The target is an acyl carrier protein from Pseudonocardiaceae, one of a family of small proteins that shuttle growing acyl chains between enzymes.

Target sequence: MTDETLTSWLLRTVSSYLDVPEAGIDPAVRLQALGLDSAHAMALCVDIEERWGVLVDPALVWDHPTINAIRKYLEGQLAAT

The binder is an antibody Fv, numbered sequentially along each chain, and it starts as: VH: QVQLQESGPGLVKPSETLSLTCTVSGFSISDYWWHWVRQAPGKGLEWLGVIYDSYYEYYNTPFTSRLTISVDTSKNQFSLKLSSVTAADTAVYYCARSSNGALDHWGQGTLVTVSS VL: EIVLTQSPDFQSVTPKEKVTITCRASQSVRSFLHWYQQKPDQSPKLLIKHASTLESGIPSRFSGSGSGTDFTLTINSLEAEDAATYYCQQSKDYPFTFGQGTKLEIK

Backbone model:
């Protein structure tokens, strides 16, 4: 059973989209400023549903533009289940 | 003001474990990437590794078998343990914080000498 | 591992002149290249992040340029306090690596 945290998973997932190391991703910086595009944002929504079972609106990255903001949003969604 | 301060023994015997602690003030240690970097006397900077809370750590290749970086969130500290030291490990050791890969805050550095 | 090669290793310079230091990466680091100043017996200090962004509190005489594999740090009117060793560092791939350093002395 994988015990990867939401934070670790988000870092690894965005790291693979952007081709940068996890240590190069500040969780407080806007993902668009790091080069995340709309195709990446759509892929993230799909990957979140697949891994965590949370259906997210395609506007996720607009409404929650940082890893910290996405984490807090998803933590709230997971606690509601 | 973010401040980083290294502490630990300045002299370590060969084959023993070098142990250092970085105490962080001004920010929560949980929110940032924390690095160890060293500099042998008269030499350049060598990156040792990085940690992000309890979630992620990465060590430079020569150190993967000897180096452990860990975090103590209750004390707002992170630490370095380097086992089986030799004279080649004599250096000034710096702790540092990064923002998007740039090391924007550094401790003062502490000299560790490996000698009998 | 990405090797960063700086030029020159050493330069003796006259105040108020323009100084250029280069950093060449063994493969593309895109814009993930940063510059540091280290004065004797001091810790490194971040000058330029992401190739060209001046760190807060750093004098405007410092500037950075480049992308991919070739990068330049420029000091546009050298002051005596700028005598130091300068390092580039990349954060494009693990491990993070530094250039070998460029020492500037005042003549």
């Amino acid at each position: 059973m994988t015990d990867e945290t939401l934070t670790s998973w988000l870092l690894r997932t965005v790291s693979s989209y952007l081709d940068v190391p996890e240590a190069g991703i500040d969780p407080a910086v806007r993902l668009q400023a790091l080069g995340l595009d709309s195709a990446h944002a759509m892929a993230l929504c799909v990957d979140i549903e697949e891994r965590w079972g949370v259906l997210v609106d395609p506007a996720l990255v607009w409404d929650h533009p940082t890893i910290n903001a996405i984490r807090k949003y998803l933590e709230g969604q997971l606690a509601a289940t | 003001q973010v401040q980083l301060q290294e502490s630990g023994p300045g002299l370590v015997k060969p084959s023993e474990t070098l142990s250092l602690t970085c105490t962080v003030s001004g920010f929560s240690i949980s929110d940032y990437w924390w690095h160890w970097v060293r500099q042998a006397p008269g030499k350049g900077l060598e990156w040792l590794g990085v940690i992000y809370d309890s979630y992620y750590e990465y060590y430079n290749t020569p150190f993967t078998s000897r180096l452990t970086i860990s975090v103590d969130t209750s004390k707002n500290q992170f630490s370095l343990k380097l086992s089986s030291v030799t004279a080649a490990d004599t250096a000034v050791y710096y702790c540092a914080r990064s923002s998007n890969g740039a090391l924007d805050h550094w401790g003062q550095g502490t000299l560790v000498t490996v000698s009998s | 591992e990405i090797v960063l090669t700086q030029s020159p290793d050493f330069q003796s310079v006259t105040p108020k002149e323009k100084v250029t230091i280069t950093c060449r990466a063994s493969q593309s680091v895109r814009s993930f290249l940063h510059w540091y100043q280290q004065k004797p017996d001091q810790s490194p200090k971040l000058l330029i992040k992401h190739a060209s962004t001046l760190e807060s509190g750093i004098p405007s005489r410092f500037s950075g340029s480049g992308s991919g594999t070739d990068f330049t740090l420029t000091i546009n009117s050298l002051e005596a306090e700028d005598a130091a060793t300068y390092y580039c560092q990349q954060s494009k791939d693990y491990p993070f690596t530094f250039g070998q350093g460029t020492k500037l002395e005042i003549k």

The site centres on target Asp19 through Ala28, a stretch of loop and short helix that mixes acidic residues with small nonpolar ones, and extends to nearby Thr7 and Leu11. None of these antibodies has been made or assayed, so every structure and outcome is a prediction. Each mutant is built on, and compared with, the best design so far, called the parent.

Q: I can only afford mutants that improve binding. Does heavy tyrosine 56 to phenylalanine with light tyrosine 94 to arginine qualify?

A: It doesn't; predicted binding drops sharply. In the parent, heavy Tyr56 rests against target Glu22 and hydrogen bonds to it. Light Tyr94 covers target Pro21 and Ala23 while bonding to the Glu22 side chain and the backbone of Glu22 and Ala23. The mutant has no reliable pose. Removing both hydroxyls may cost more than arginine's charge can recover.

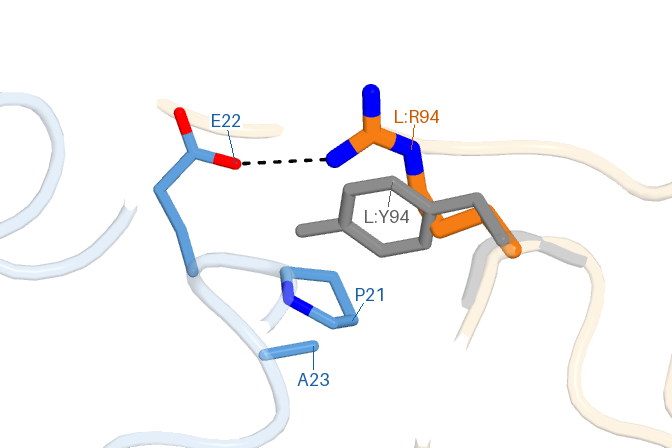
Light tyrosine 94 to arginine, with the old side chain gray, the new one orange, and target Pro21, Glu22 and Ala23 blue. Only one of the repeated predictions is pictured each time, with dashes for its possible hydrogen bonds; the text goes by what most predictions agree on, which may be fewer bonds.

Q: Does heavy tryptophan 33 to tyrosine with light tyrosine 94 to glutamate weaken or strengthen the association?

A: It is predicted to weaken it greatly. Heavy Trp33 lies against target Leu11, Glu22 and Ala23 and hydrogen bonds to the Ile25 backbone. The mutant cannot be placed with confidence, but tyrosine probably cannot reproduce that fit, and glutamate would bring negative charge close to target Glu22.

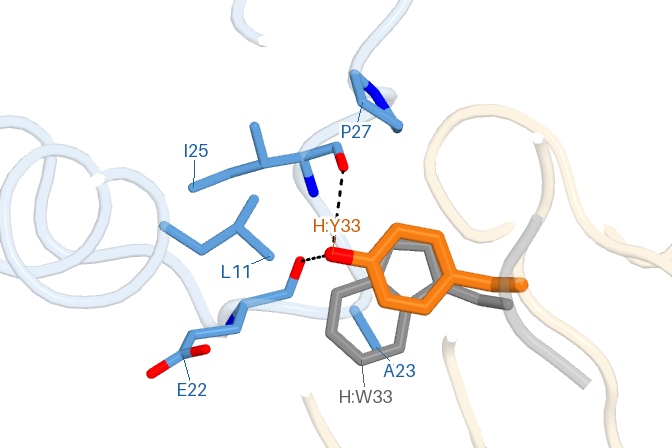
Heavy tryptophan 33 to tyrosine, beside target Leu11, Glu22, Ala23 and Ile25.

Q: Is binding preserved, improved or reduced after heavy tyrosine 56 to phenylalanine and light lysine 92 to proline?

A: Much reduced, by prediction, and no dependable complex emerges. Light Lys92 forms a salt bridge with target Asp19 and bonds to its backbone. Proline has neither the charge nor a hydrogen to donate, while phenylalanine lacks the hydroxyl that reaches target Glu22. Either loss could matter.

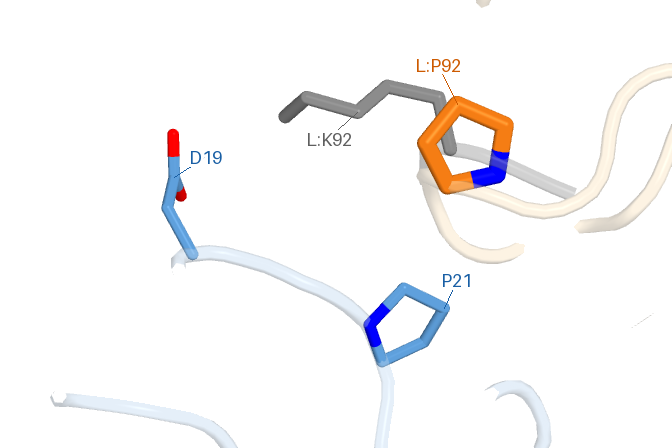
Light lysine 92 to proline, laid onto the parent's pose near target Asp19 and Pro21.

Q: With heavy tyrosine 55 to threonine and heavy asparagine 100 to tyrosine, does the mutant bind more tightly than the parent?

A: No, it is modelled to bind less tightly. Heavy Tyr55 leans on target Thr5 and Thr7, which the shorter threonine only grazes. Heavy Asn100 bonds to the backbone of target Asp26; the new tyrosine bonds to Asp26 through its own backbone and reaches Leu34. Light Phe96 also gains contact with target Pro21, but these additions apparently fail to cover the losses.

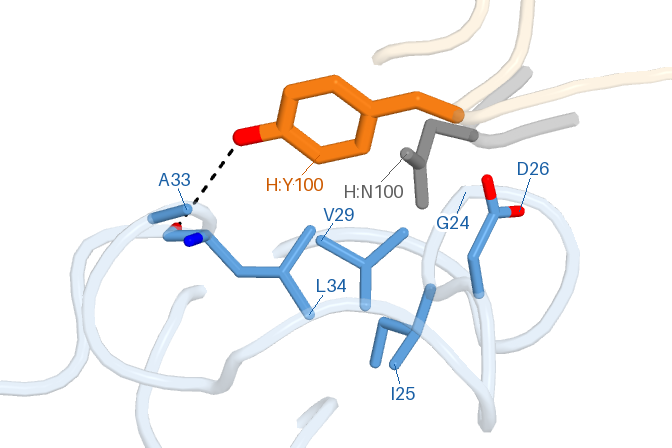
Heavy asparagine 100 to tyrosine, near target Gly24, Asp26, Val29 and Leu34.

Q: What is the verdict on light tyrosine 94 to arginine with light phenylalanine 96 to arginine?

A: Strongly detrimental in the prediction, with no trustworthy pose. Both parent rings sit against target Ala23, and light Tyr94 adds hydrogen bonds. Flexible, charged side chains are probably poor cover for an alanine methyl group, even on an acidic target.

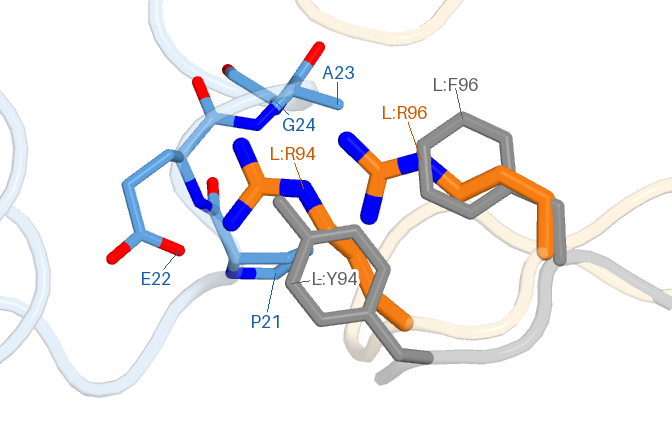
Light tyrosine 94 and phenylalanine 96 each changed to arginine, laid onto the parent's pose by target Pro21 through Gly24.

Q: Does heavy tyrosine 55 to leucine with light aspartate 93 to valine leave less affinity than the parent has?

A: Yes, it is expected to retain less. Leucine still meets target Thr5 and Thr7, light 93 only brushes target Pro21 before and after, and light Phe96 gains contact with that proline. The contacts do not explain the decline.

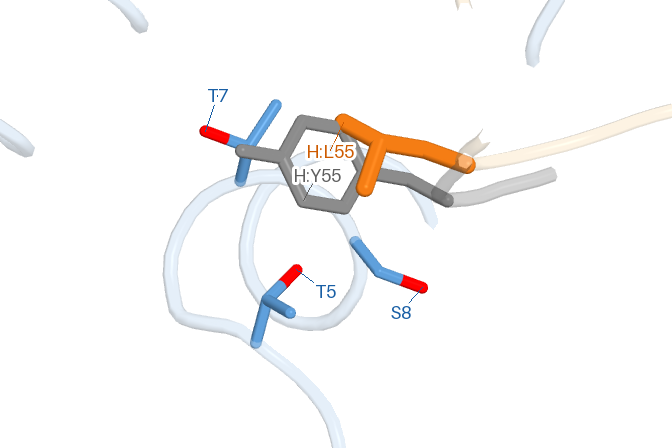
Heavy tyrosine 55 to leucine, beside target Thr5, Thr7 and Ser8.

Q: If I pay only for better binding, does light tyrosine 94 to methionine with light phenylalanine 96 to tyrosine qualify?

A: It doesn't; computed binding falls steeply. Methionine cannot supply the tyrosine's hydrogen bonds around target Glu22, and the hydroxyl added at light 96 may crowd the fit near target Ala23. The mutant's placement is uncertain, so both explanations remain inferences.

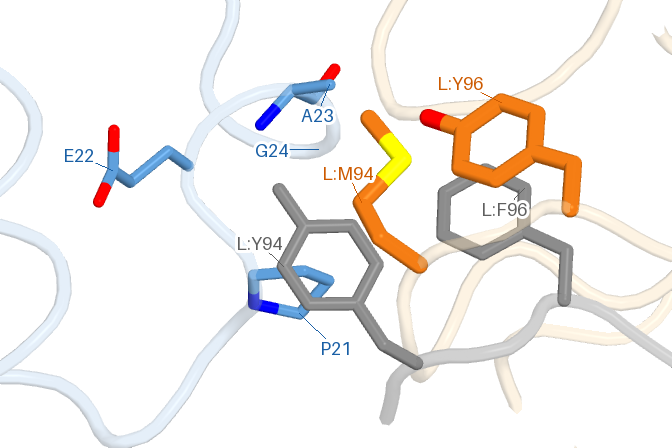
Light tyrosine 94 to methionine and phenylalanine 96 to tyrosine, by target Pro21 through Gly24.

Q: Does heavy tyrosine 52 to valine with light aspartate 93 to methionine weaken or strengthen the association?

A: It strengthens it in the prediction, and this mutant becomes the parent. Heavy Tyr52 touches target Thr7, Leu11 and Pro27, whereas valine keeps only Pro27. Light Asp93 skims target Pro21, and methionine makes no lasting contact.

The antibody also shifts on the target. The backbones of heavy Ser30 and Tyr55 now bond to target Asn68 and Thr5, respectively, and heavy Asp31 meets target Ala28. In exchange, heavy Val50 leaves target Ala23, the heavy Asn100 side chain releases the target Asp26 backbone, and heavy Tyr56 stops resting on target Glu22, though it keeps its hydrogen bond. The smaller valine may let the heavy loops settle differently, and removing an aspartate may ease repulsion from the acidic site. Neither edit can be credited alone.

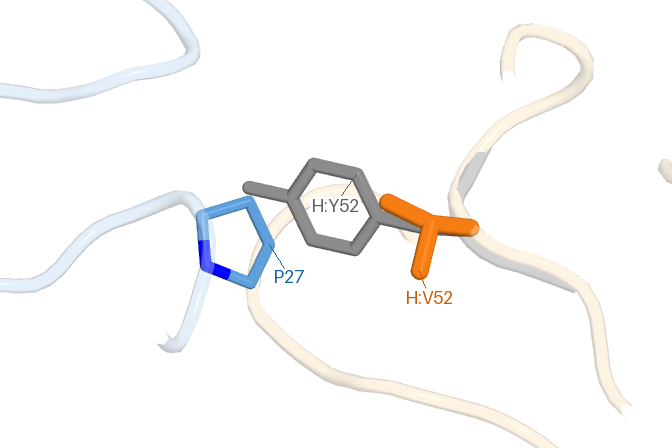
Heavy tyrosine 52 to valine beside target Pro27, with the old binder laid onto the new pose.

Q: Is binding preserved, improved or reduced after heavy tyrosine 56 to valine and heavy asparagine 100 to tyrosine?

A: Greatly reduced, as modelled. Heavy Tyr56 touches target Ser8 and bonds to Glu22, and valine reaches neither. Heavy 100 keeps its backbone bond to target Asp26 and adds contact with Val29. The pose moves, however, and heavy Tyr55 loses its packing on target Thr7 and its bonds to Thr5 and Arg71, so the damage seems to spread beyond the edited positions.

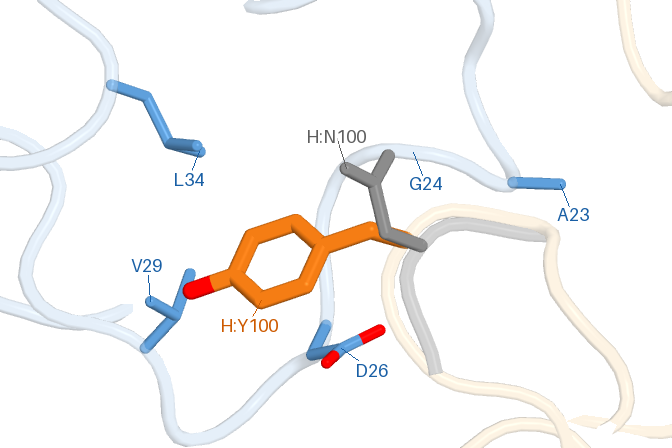
Heavy asparagine 100 to tyrosine, among target Gly24, Asp26, Val29 and Leu34.

Q: With heavy serine 99 to arginine and heavy glycine 101 to alanine, does the mutant bind more tightly than the parent?

A: No, far less tightly by prediction. Heavy Ser99 hydrogen bonds to target Asp26, which arginine hardly contacts despite its opposite charge, perhaps because it is too long. Alanine keeps the backbone bond to target Ala23 and adds packing there. Heavy Tyr55 and Tyr56 settle against target Thr5 and Glu22, respectively, but the former gives up its bonds to target Thr5 and Arg71 and its contact with Thr7.

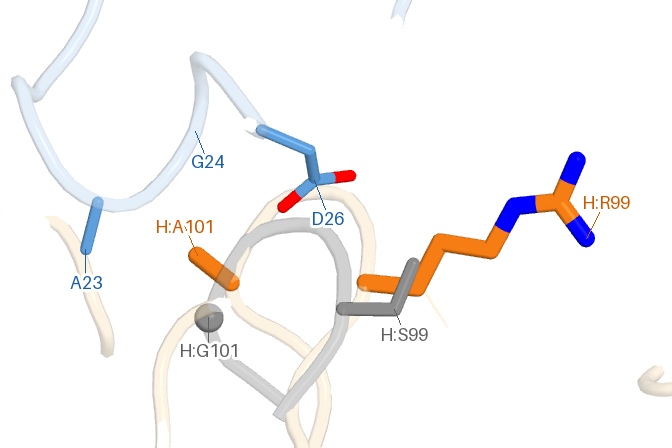
Heavy glycine 101 to alanine and serine 99 to arginine, near target Ala23, Gly24 and Asp26.

Q: What is the verdict on heavy aspartate 31 to lysine with heavy tyrosine 55 to arginine?

A: Highly detrimental to predicted binding, with no convincing pose. Heavy Asp31 rests on target Ala28, while heavy Tyr55 lies against target Thr7 and Arg71 and bonds to Arg71 and Thr5. An arginine there would face another arginine, so repulsion is a plausible contributor.

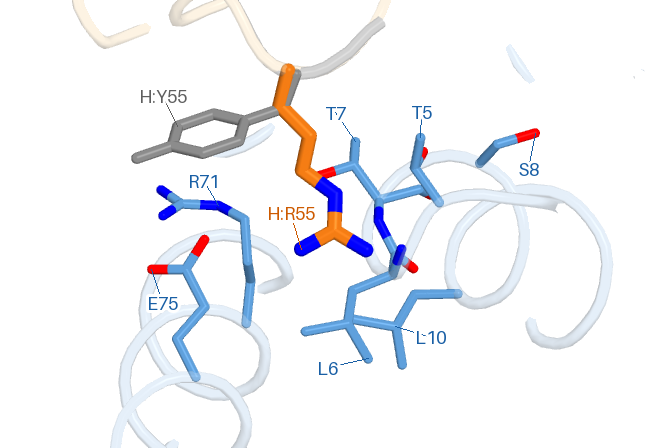
Heavy tyrosine 55 to arginine, laid onto the parent's pose near target Thr5, Thr7, Arg71 and Glu75.

Q: Does heavy serine 99 to glutamate with heavy asparagine 100 to histidine leave less affinity than the parent has?

A: Yes, far less computed affinity. The serine's hydrogen bond to target Asp26 gives way to a close pair of negative charges, which probably repel. Histidine keeps the backbone bond to target Asp26 and adds packing and a bond at Gly24, but heavy Tyr56 loses its bond to target Glu22.

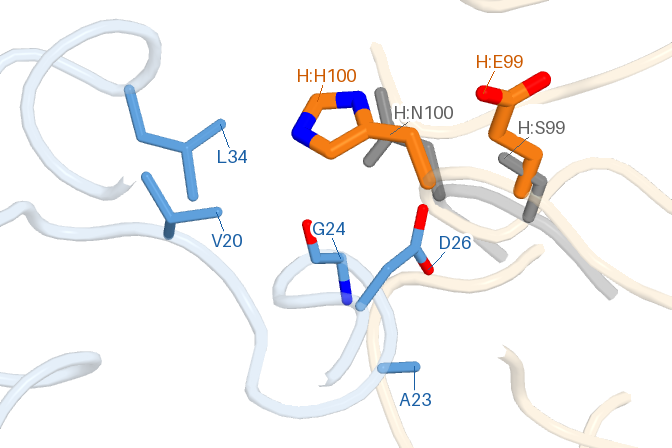
Heavy asparagine 100 to histidine and serine 99 to glutamate, near target Ala23, Gly24 and Asp26.

Q: On a budget reserved for improvements, does heavy valine 52 to isoleucine with heavy serine 98 to aspartate qualify?

A: It doesn't; expected binding goes down a long way, and the pose is unresolved. Heavy Val52 sits on target Pro27, where even one more carbon might crowd the fit. Heavy Ser98 lies just within reach of target Asp26, so an aspartate there may be repelled.

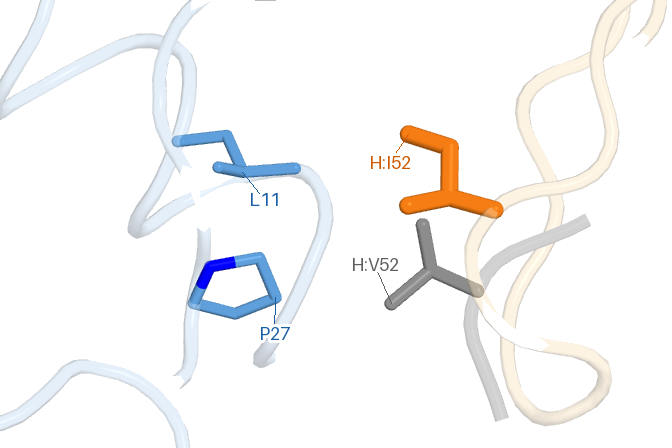
Heavy valine 52 to isoleucine, beside target Leu11 and Pro27.

Q: Does heavy serine 99 to histidine with light phenylalanine 32 to valine weaken or strengthen the association?

A: It markedly weakens the modelled association, leaving no reliable placement. Histidine may be too bulky to copy the serine's bond to target Asp26, and valine may be too short to cover target Pro21 as the light Phe32 ring does.

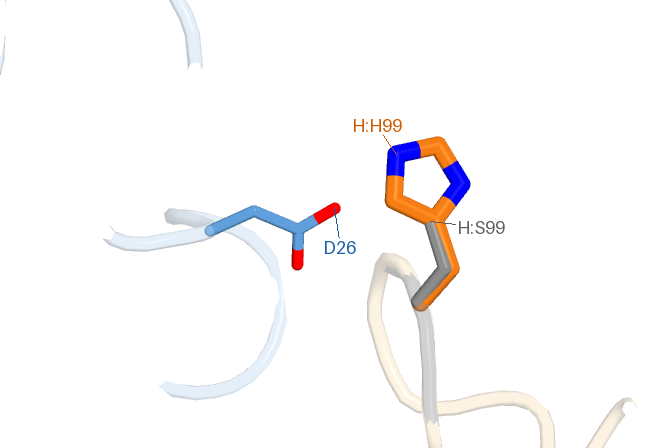
Heavy serine 99 to histidine, laid onto the parent's pose beside target Asp26.

Q: Is binding preserved, improved or reduced after light phenylalanine 32 to tyrosine and light tyrosine 94 to asparagine?

A: Improved, by prediction, and both edits pass into the new parent. Light 32 keeps a ring against target Pro21. Light Tyr94, so well connected at the start, only rests on target Ala23 in the shifted pose, which may be why it can yield to an asparagine with no stable contact. The contacts do not reveal where the gain comes from.

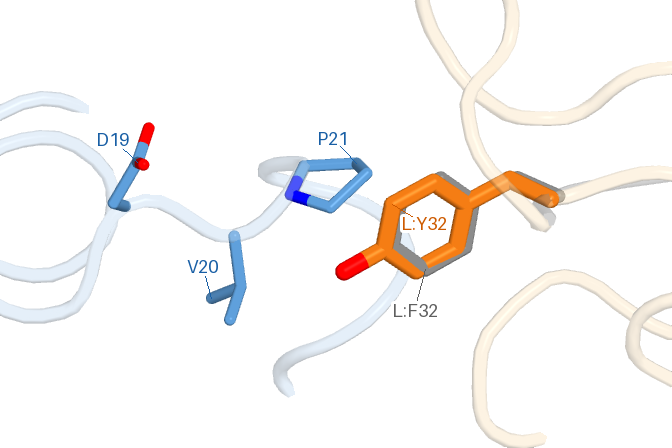
Light phenylalanine 32 to tyrosine, beside target Asp19, Val20 and Pro21.

Q: With heavy valine 52 to tyrosine and light asparagine 94 to glutamate, does the mutant bind more tightly than the parent?

A: No, it is predicted to bind much less tightly, and its pose is uncertain. Restoring the large ring where valine meets target Pro27 may obstruct the shifted arrangement. Light Asn94 has no contact to lose, but glutamate would add negative charge near an acidic surface.

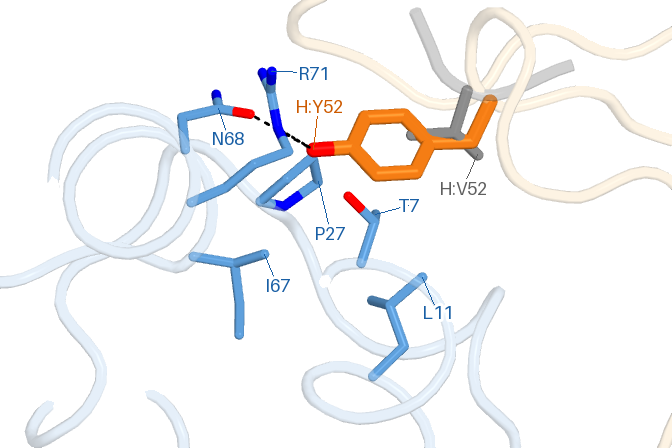
Heavy valine 52 to tyrosine, among target Thr7, Leu11, Pro27, Asn68 and Arg71.

Q: What is the verdict on heavy asparagine 100 to histidine with light tyrosine 32 to leucine?

A: Very detrimental, as computed. Histidine keeps the backbone bond to target Asp26, trades packing on Gly24 for a bond to its backbone, and reaches Val29. Leucine still covers target Pro21. These local changes explain little, but heavy Tyr55 loses its contact with target Arg71 and its bond to Glu75, which may matter more.

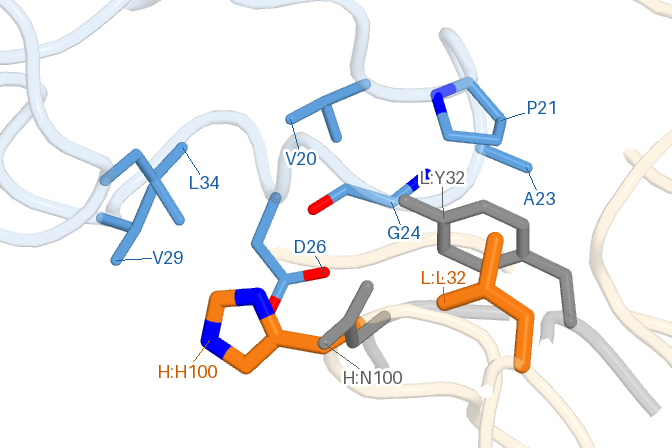
Heavy asparagine 100 to histidine and light tyrosine 32 to leucine, near target Pro21, Gly24, Asp26 and Val29.

Q: Does heavy serine 30 to glutamine with heavy tryptophan 33 to tyrosine leave less affinity than the parent has?

A: Yes, far less predicted affinity, with no dependable complex. Heavy Ser30 bonds to target Asn68 through its backbone, which glutamine could in principle also do. The likelier cost is the tryptophan's broad contact with target Leu11, Glu22 and Ala23 and its bond to the Ile25 backbone, though the paired edits leave that unproven.

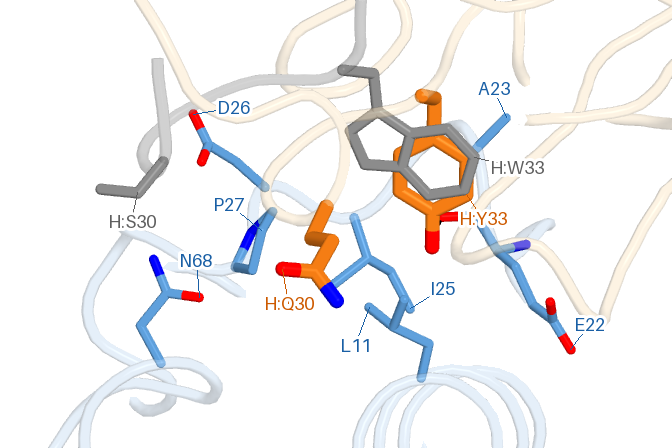
Heavy tryptophan 33 to tyrosine and serine 30 to glutamine, near target Leu11, Glu22, Ala23, Ile25 and Asn68.

The best design carries heavy tyrosine 52 to valine, light phenylalanine 32 to tyrosine, light aspartate 93 to methionine and light tyrosine 94 to asparagine. It is predicted to bind far better than the starting antibody, with a confidently modelled interface.

Final sequence: VH: QVQLQESGPGLVKPSETLSLTCTVSGFSISDYWWHWVRQAPGKGLEWLGVIVDSYYEYYNTPFTSRLTISVDTSKNQFSLKLSSVTAADTAVYYCARSSNGALDHWGQGTLVTVSS VL: EIVLTQSPDFQSVTPKEKVTITCRASQSVRSYLHWYQQKPDQSPKLLIKHASTLESGIPSRFSGSGSGTDFTLTINSLEAEDAATYYCQQSKMNPFTFGQGTKLEIK

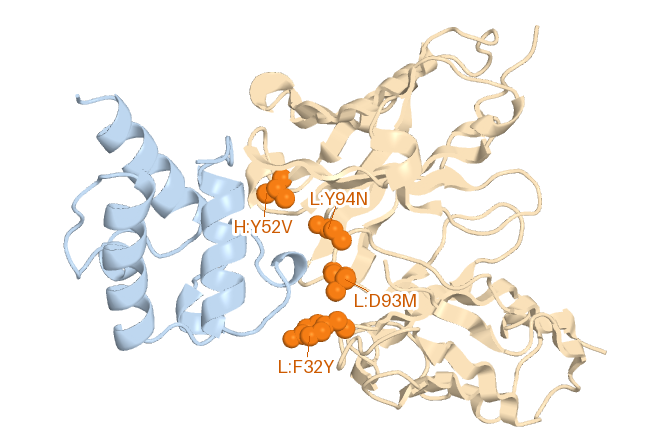
The final complex, with the target pale blue, the binder pale orange, and side chains that differ from the start as orange spheres.

Against this target, the predictions favor aromatic cover for the nonpolar centre of the site: heavy Trp33 over target Leu11 and Ala23, light Phe96 on target Ala23, and a ring at light 32 against target Pro21. The target's acidic residues take well-placed partners, with heavy Tyr56 bonding to Glu22, the small heavy Ser99 to Asp26, and light Arg30 pairing with Asp19. Heavy Asn100 and Gly101 add backbone bonds to target Asp26 and Ala23.

The favored pose combines a compact valine at heavy 52, on target Pro27, with uncharged residues at light 93 and 94. In it, heavy Tyr55 spans target Thr5, Thr7, Arg71 and Glu75, heavy Asp53 forms a salt bridge with target Arg71, and heavy Ser30 and Asp31 meet target Asn68 and Ala28.

Because the edits come in pairs, advice on any single position is an inference. With that limit, the predictions argue against replacing heavy Trp33, Tyr55 or Tyr56, enlarging heavy 99 or 100, placing acids at heavy 98, heavy 99 or light 94, and adding positive charge merely because the target is acidic.